Interviewer: How does a small protein grip a site where exposed strand backbone and greasy side chains sit among charged loops? The target is Protein yippee-like, from Eumetazoa, possibly just one domain of it: MGRIFLDHIGGSRLFSCAACDTILTNRSELISTRFTGATGRAFLFNRVVNLSYRYDVQDRVMLTGRHMVRDVSCKNCDAKLGWIYEFATEDNQRYKEGRVILERALVTESDGIDEHMGDD

The starting minibinder is: DEKEDILKVLKEAGITLEQVKKNSGESVSPEEFLDSLVEKGEEGSFEVQVSDNTKLSVGSDDDDNPFEVEVRRKYKKQ

Co-folded model of the target and the binder:
Amino acid sequence: MGRIFLDHIGGSRLFSCAACDTILTNRSELISTRFTGATGRAFLFNRVVNLSYRYDVQDRVMLTGRHMVRDVSCKNCDAKLGWIYEFATEDNQRYKEGRVILERALVTESDGIDEHMGDD
Amino acid sequence: DEKEDILKVLKEAGITLEQVKKNSGESVSPEEFLDSLVEKGEEGSFEVQVSDNTKLSVGSDDDDNPFEVEVRRKYKKQ
């Protein structure tokens, strides 16, 4: 067993690891762009593939309450990419649990093979 | 109010403004220090080390992102 199993996430806008171009997710999985990480803007996704989950648990306290997270990295190159929410204390924040943040600076958004050919 | 946001997050995290000020090496009054955190955060996001395992993050790098405050603490497994 020497292969990485890749889910094929379709769509016209792909997000890939900025270091190695491994495909991680697509625009249709994007839940919110209103997050901030260590490198600036961060995106919350419903589903992300090709990740490794770091062991260390982190406590994050925000205006929206307390969260527990673990860092995630690229399965292929081990570059840190963001975090996964393990737990949120406030009921209105529990929708994040099990979902992944990718930092905008650490991923590359590609048009891929898409239908955004508005110009003649 | 950005000052209230900073104080609220620090309180929830069990960290005092004095702890943050002391580790940053600032000698100004606590109120002046708090003012400076807001001003720096409005210029762009930044981090302050509070202790070996704890950081405070303030501000936003992007006009579309709101001013945010976050305390991050890493726990070692026992």

Designer: It has to pair backbone groups, cover nonpolar surface and accommodate the charges together. Here the binder's third strand runs along target Val57 to Val61, its first helix covers target Val61 to Leu63, and a loop reaches target Arg34 and Arg41. Every structure and effect we discuss is computed, with nothing measured. Each variant is compared with the template, the best design so far.

Interviewer: Take p.Ala13Glu/p.Asn65Tyr/p.Glu70Leu/p.Lys74Ser. Ala13 rests on target Val61, Asn65 grazes the target's Arg34 loop, Glu70 pairs with target Arg60, and Lys74 lies against target Gln58. Does this favour binding or disfavour it?

Designer: The prediction strongly disfavours it, and gives no reliable pose. A charge against target Val61 may be costly, but the edits cannot be separated.

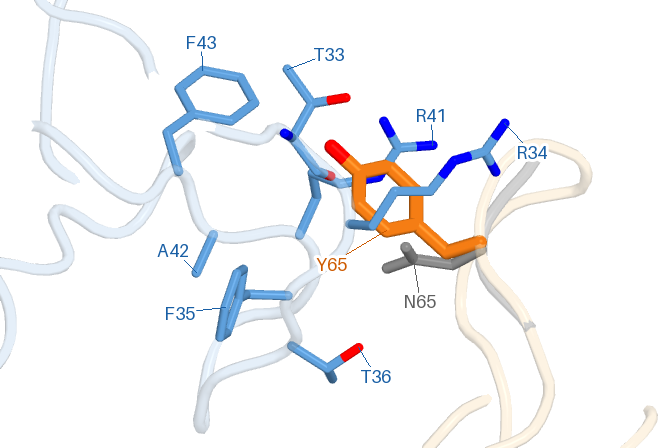
The p.Asn65Tyr edit overlaid on the template's pose near target Arg34 and Arg41, with the old side chain gray, the new one orange and target residues blue. Throughout, dashed lines are the polar contacts of just the one model drawn; the text counts only contacts that most of the models share.

Interviewer: In p.Arg73His/p.Lys74Tyr, Arg73 starts with a backbone hydrogen bond and a salt bridge to target Asp59, and Lys74 touches target Gln58. Is this variant worse at binding?

Designer: Yes, it is predicted to be worse. His73 keeps the backbone bond and Tyr74 still meets target Gln58. The salt bridge goes, which may contribute.

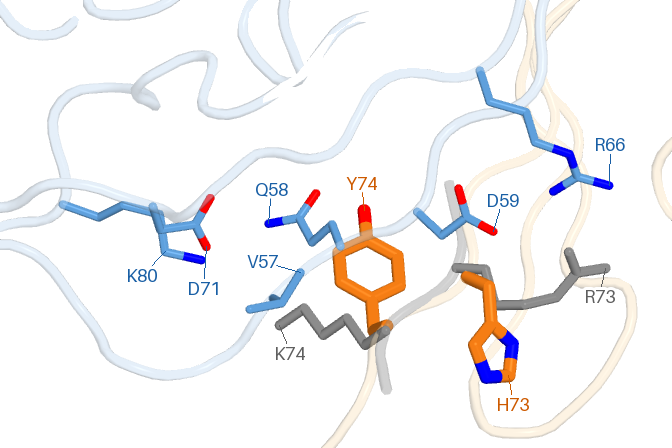
The p.Arg73His/p.Lys74Tyr edits beside target Gln58 and Asp59.

Interviewer: What about p.Glu70Ala/p.Arg72Thr? Glu70 touches target Met62 and forms a salt bridge with target Arg60, which Arg72 also lies against. Does this improve recognition?

Designer: Yes, predicted recognition improves, and this becomes the template. Ala70 still touches target Arg60, while Thr72 hydrogen-bonds to it and contacts target Gln58. Separating two positive charges plausibly outweighs losing the salt bridge.

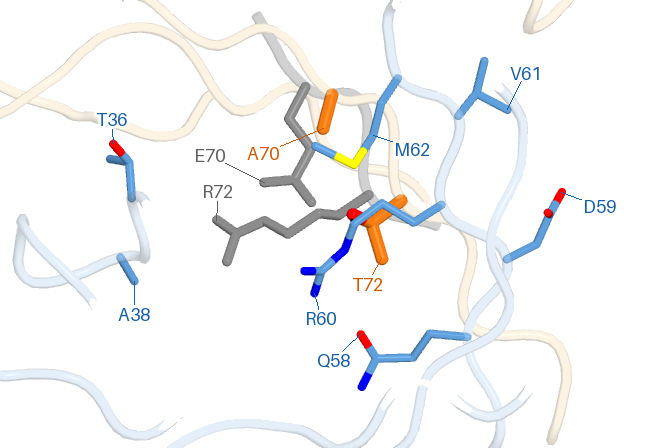
The p.Glu70Ala/p.Arg72Thr edits around target Gln58, Arg60 and Met62.

Interviewer: Then p.Val69Arg/p.Thr72Asp changes that threonine and a valine that skims target Val61 to Leu63. Is complex formation favoured or disfavoured?

Designer: Heavily disfavoured in the model, and the binder sits differently. Asp72 has no lasting contact, and Arg69 ends up near target Arg34, where repulsion is likely.

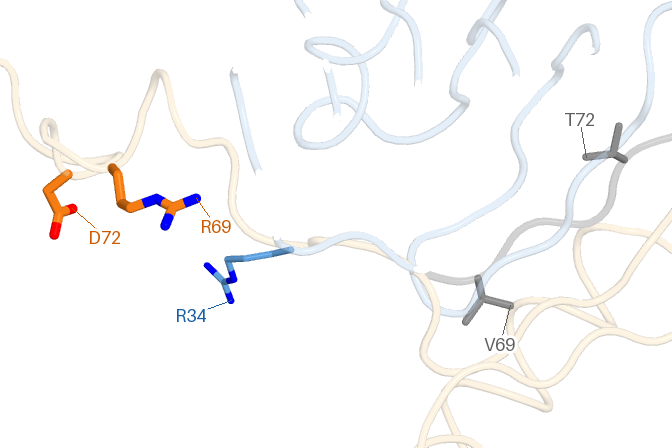
The p.Val69Arg/p.Thr72Asp edits near target Arg34, with the template overlaid on the new pose.

Interviewer: Consider p.Val9Glu/p.Asp61Asn/p.Pro66Ser/p.Arg73Lys. Val9 covers target Val61 to Leu63, Asp61 engages target Arg41 and Arg104, Pro66 touches target Arg34, and Arg73 bonds to target Asp59's backbone. Does affinity fall?

Designer: Yes, predicted affinity falls sharply, with no dependable pose. Putting a carboxylate on the nonpolar patch is one suspect among several.

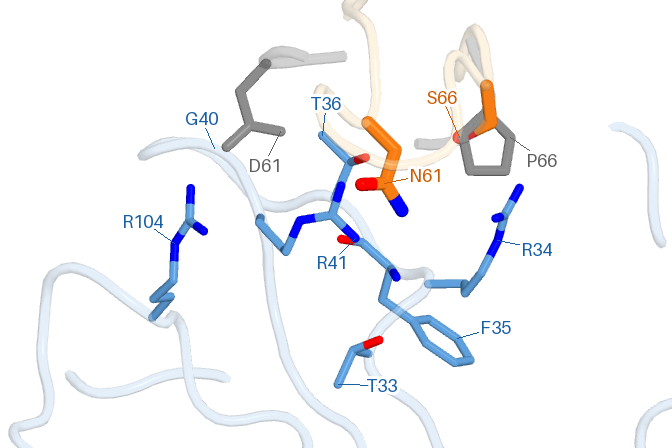
The p.Asp61Asn/p.Pro66Ser edits overlaid on the template's pose near target Arg34, Arg41 and Arg104.

Interviewer: With p.Lys8Met/p.Glu12Leu/p.Asp62Glu/p.Asp64Glu, the old helix residues touch target Leu63 and Val61. Both aspartates pair with target Arg41, and Asp64 also bonds to target Arg34. Does this favour binding?

Designer: It is predicted to disfavour it. Met8 stays on target Leu63, but Leu12 makes only glancing contact. Glu62 disengages and Glu64 pairs with target Arg34 instead. The longer acids may fit poorly around target Arg41 in this pose.

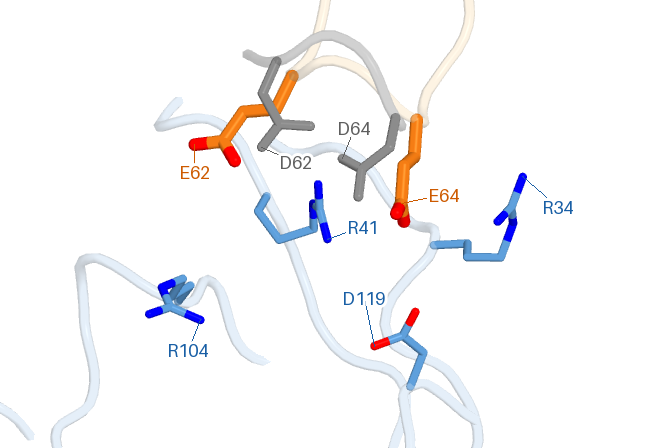
The p.Asp62Glu/p.Asp64Glu edits near target Arg34 and Arg41.

Interviewer: And p.Asp64Asn/p.Lys74Met, changing that same Asp64 and the lysine against target Gln58? Is it worse than the template?

Designer: Yes, the model puts it lower. Met74 keeps its contact, but Asn64 only brushes target Arg34 and Arg41. An amide cannot form a salt bridge, which may explain the loss.

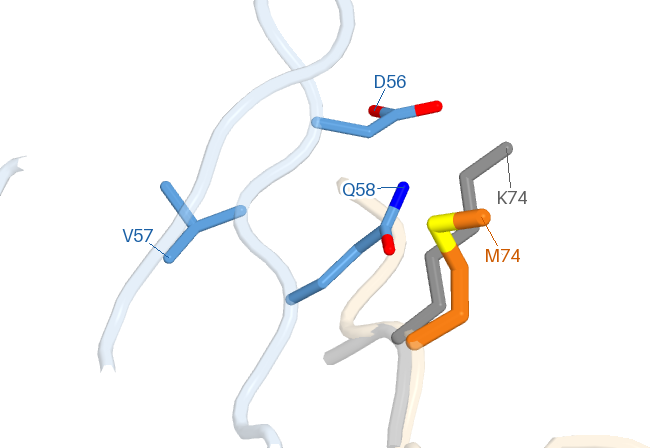
The p.Lys74Met edit beside target Asp56, Val57 and Gln58.

Interviewer: In p.Ser60Gly/p.Asp61Tyr, Ser60 hardly reaches target Thr36, while Asp61 touches target Gly40, bonds to target Arg41's backbone and pairs with target Arg104. Does recognition improve?

Designer: Yes, it is predicted to, and both edits enter the template. Tyr61 lies against target Arg34 and Phe35 and pairs backbones with target Thr36. The loop resettles, with Asp62 leaving target Arg41 for target Met62 and Lys96, and Asp63 meeting target Phe35. The ring probably adds packing, while glycine may let the backbone adjust.

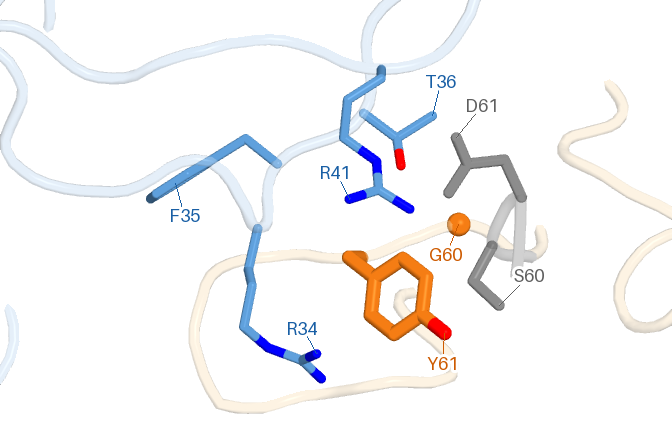
The p.Ser60Gly/p.Asp61Tyr edits near target Arg34 to Thr36, with the earlier binder overlaid on the new pose.

Interviewer: Next, p.Ala13Met/p.Tyr61Gly/p.Val71Gln/p.Arg73Asn changes that tyrosine, the alanine on target Val61, and the residues pairing backbones with target Val61 and Asp59. Is the complex favoured?

Designer: It is strongly disfavoured, with no convincing predicted pose. Helix, loop and strand all change together, so no single cause stands out.

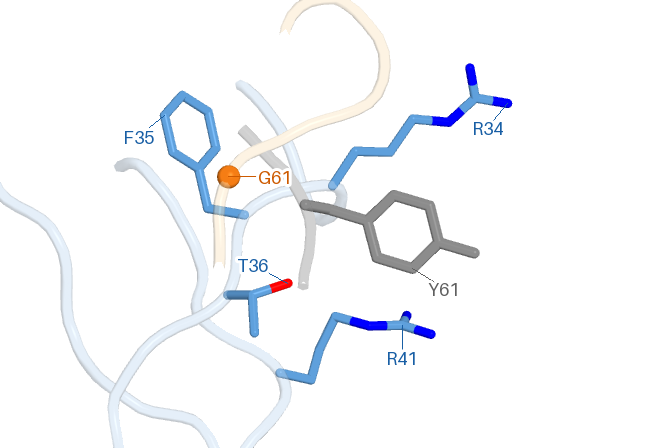
The p.Tyr61Gly edit beside target Arg34, Phe35 and Thr36.

Interviewer: Now p.Asp63Glu/p.Lys77Ser. Asp63 hydrogen-bonds to target Ser32, Tyr95 and Arg34 and touches target Phe35, while Lys77 rests on target Tyr55. Does this reduce affinity?

Designer: Yes, modelled affinity decreases. Ser77 still touches target Tyr55. Glu63 keeps most contacts but loses target Tyr95, and Asp62 leaves target Met62. Yet Asp64 gains bonds to target Gln93 and Tyr95, so the contacts offer no clear explanation.

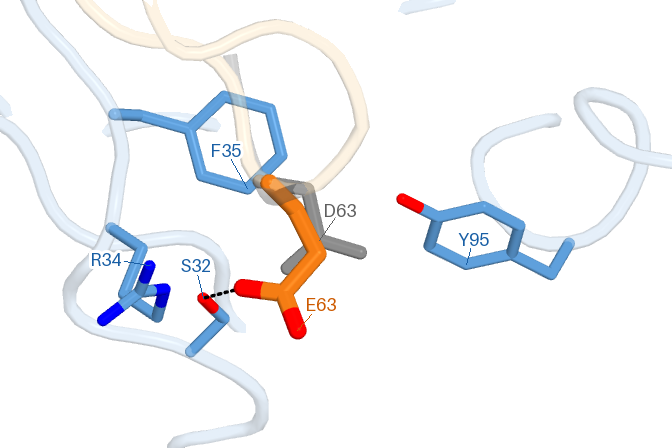
The p.Asp63Glu edit among target Ser32, Arg34, Phe35 and Tyr95.

Interviewer: Does p.Tyr61Lys/p.Asp63Glu, changing both residues that hold target Arg34 and Phe35, favour binding or disfavour it?

Designer: It greatly disfavours predicted binding. Neither new residue keeps a stable contact. Glu63 stayed attached in the previous variant, so I suspect the lysine, which replaces a ring with a positive charge near target arginines.

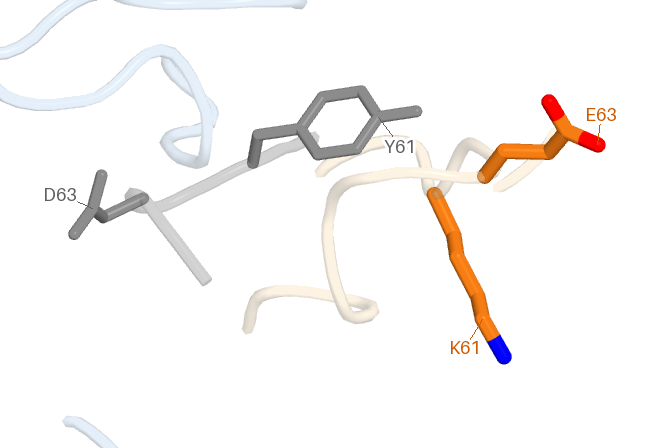
The p.Tyr61Lys/p.Asp63Glu edits, with the template overlaid on the new pose and no target residue near enough to draw.

Interviewer: In p.Asp5Ala/p.Val9Leu/p.Glu12Leu/p.Ser45Lys, the old helix residues cover target Val61 and Leu63, and Ser45 grazes target Thr36 and Gly37. Is this variant worse?

Designer: No, it is predicted to be about equivalent, so the template stays. Leu9 contacts target Val61 and Met62, and Lys45 bonds to target Thr36's backbone, but Ala5 and Leu12 make little contact. Gains and losses may cancel.

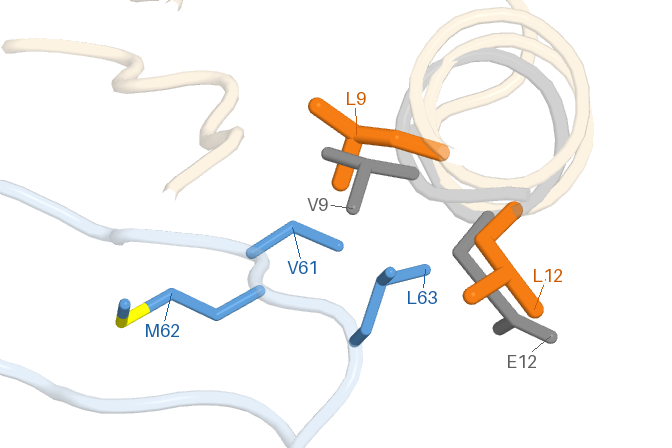
The p.Val9Leu/p.Glu12Leu edits over target Val61, Met62 and Leu63.

Interviewer: Take p.Asp63Arg/p.Val71Asp. Asp63 bonds to target Ser32, Arg34 and Tyr95, and Val71 pairs backbones with target Val61. Does recognition improve?

Designer: No, predicted recognition is far worse, and the pose is unresolved. Arginine could repel target Arg34, and aspartate generally suits strands poorly.

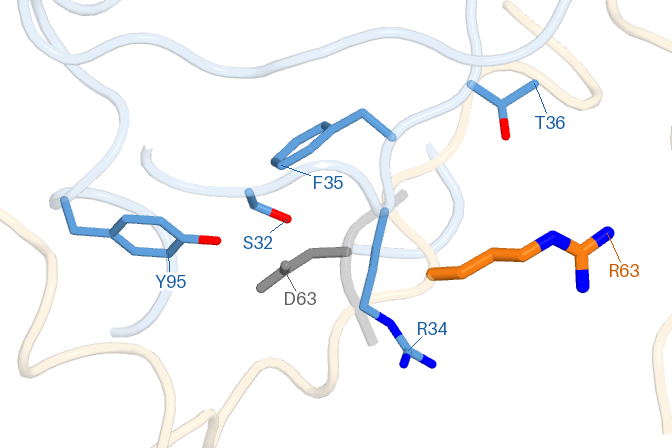
The p.Asp63Arg edit near target Ser32, Arg34 and Tyr95.

Interviewer: What of p.Gly60Arg/p.Glu68Leu/p.Arg73Glu/p.Lys74Arg? Gly60 skims target Thr36, Glu68 contacts target Met62 and Leu63, Arg73 bonds to target Asp59, and Lys74 touches target Asp56 and Gln58. Is complex formation favoured?

Designer: It is markedly disfavoured in the prediction. Arg74 keeps its contacts and Leu68 moves to target Thr36, but Arg60 finds no partner and Glu73 brings its charge near target Asp59. Tyr61 also loses its hold. Repulsion and a displaced loop could both contribute.

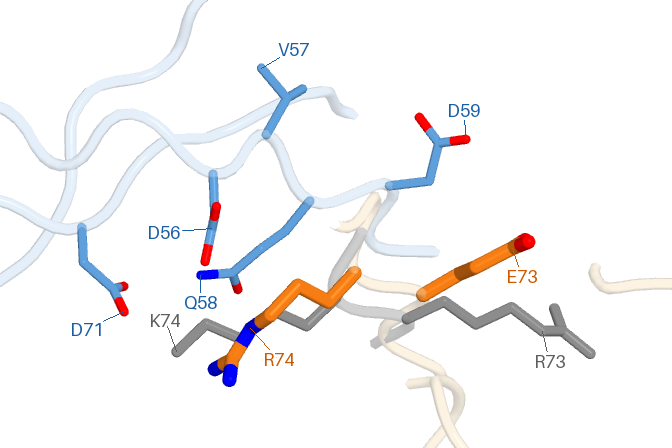
The p.Arg73Glu/p.Lys74Arg edits beside target Asp56, Gln58 and Asp59.

Interviewer: In p.Tyr61Leu/p.Asp62Asn, Tyr61 holds target Arg34 to Thr36, while Asp62 touches target Phe35 and Met62 and pairs with target Lys96. Does affinity drop?

Designer: Yes, expected affinity drops steeply. Leu61 only grazes the target loop, and Asn62 bonds to target Arg34's backbone but loses the salt bridge. Being nonpolar seems insufficient at binder position 61, though the second edit clouds that.

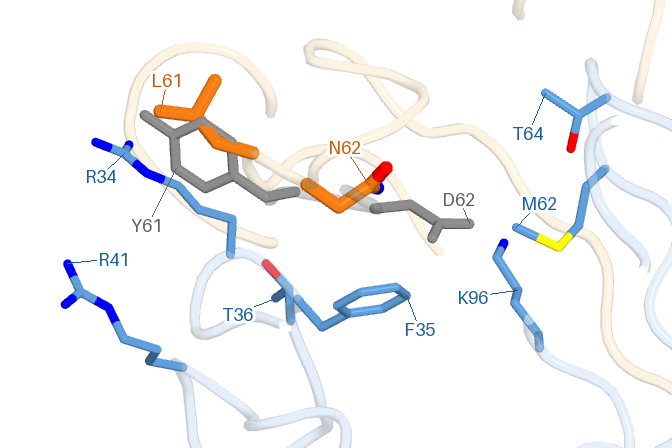
The p.Tyr61Leu/p.Asp62Asn edits near target Arg34, Phe35 and Lys96.

Interviewer: Then p.Glu47Lys/p.Asp63Glu/p.Glu68Leu/p.Lys77Ser. Glu47 skims target Ala38, Asp63 holds target Ser32, Arg34, Phe35 and Tyr95, Glu68 contacts target Met62 and Leu63, and Lys77 touches target Tyr55. Does this favour binding?

Designer: The model favours it, and it becomes the template. Glu63 adds a salt bridge to target Arg34, Leu68 lies on target Met62, and Tyr61 bonds to target Arg41. Lys47 and Ser77 touch what their predecessors did. Since p.Asp63Glu/p.Lys77Ser alone lost ground, the gain depends on adding Lys47, Leu68 or both. Leucine against methionine is a plausible nonpolar match, though it did not rescue the earlier variant carrying it.

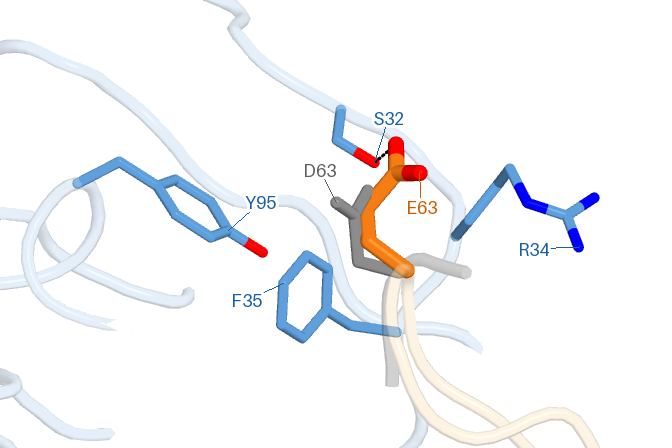
The p.Asp63Glu edit beside target Ser32, Arg34 and Phe35.

Interviewer: In p.Asp64Ile/p.Thr72Lys, Asp64 starts out hydrogen-bonded to target Gln93 and Tyr95, and Thr72 touches target Gln58. Is this variant worse?

Designer: Yes, far worse by prediction, with no trustworthy pose. Isoleucine's side chain cannot make those bonds, and lysine probably returns a positive charge to target Arg60's neighbourhood.

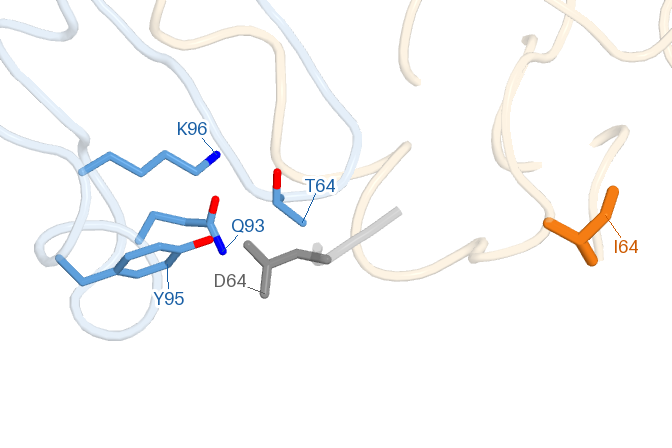
The p.Asp64Ile edit overlaid on the template's pose near target Gln93 and Tyr95.

Interviewer: Which design is best overall?

Designer: The one carrying p.Glu47Lys/p.Ser60Gly/p.Asp61Tyr/p.Asp63Glu/p.Glu68Leu/p.Glu70Ala/p.Arg72Thr/p.Lys77Ser. It is predicted to bind far better than the start, with a confidently modelled interface: DEKEDILKVLKEAGITLEQVKKNSGESVSPEEFLDSLVEKGEEGSFKVQVSDNTKLSVGGYDEDNPFLVAVTRKYKSQ

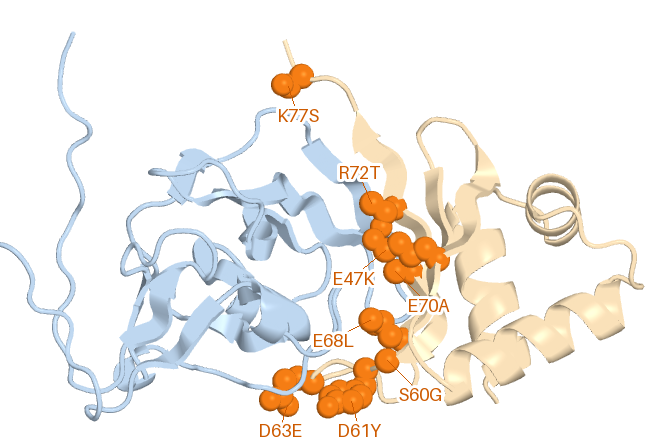
The whole final complex, with the target pale blue, the binder pale orange and side chains that differ from the start as orange spheres.

Interviewer: So what does this target want from a binder?

Designer: The predictions favour a strand whose Val71, Arg73 and Tyr75 pair backbones with target Val61, Asp59 and Val57, with small, neutral Ala70 and Thr72 near target Arg60. They favour nonpolar cover for target Val61 to Leu63, from binder Val9, Ala13 and Leu68. In the binder's loop, they favour Gly60 with aromatic Tyr61 against target Arg34 and Thr36, followed by acids: Asp62 on target Phe35, Asp63 or Glu63 at target Ser32 and Arg34, and Asp64 at target Gln93 and Tyr95.

They argue against positive charges near target Arg34 or Arg60, acids facing target Asp59 or Val61, and removing Tyr61 or Asp64. These preferences come from edits made in combination, so each is an inference about a single position.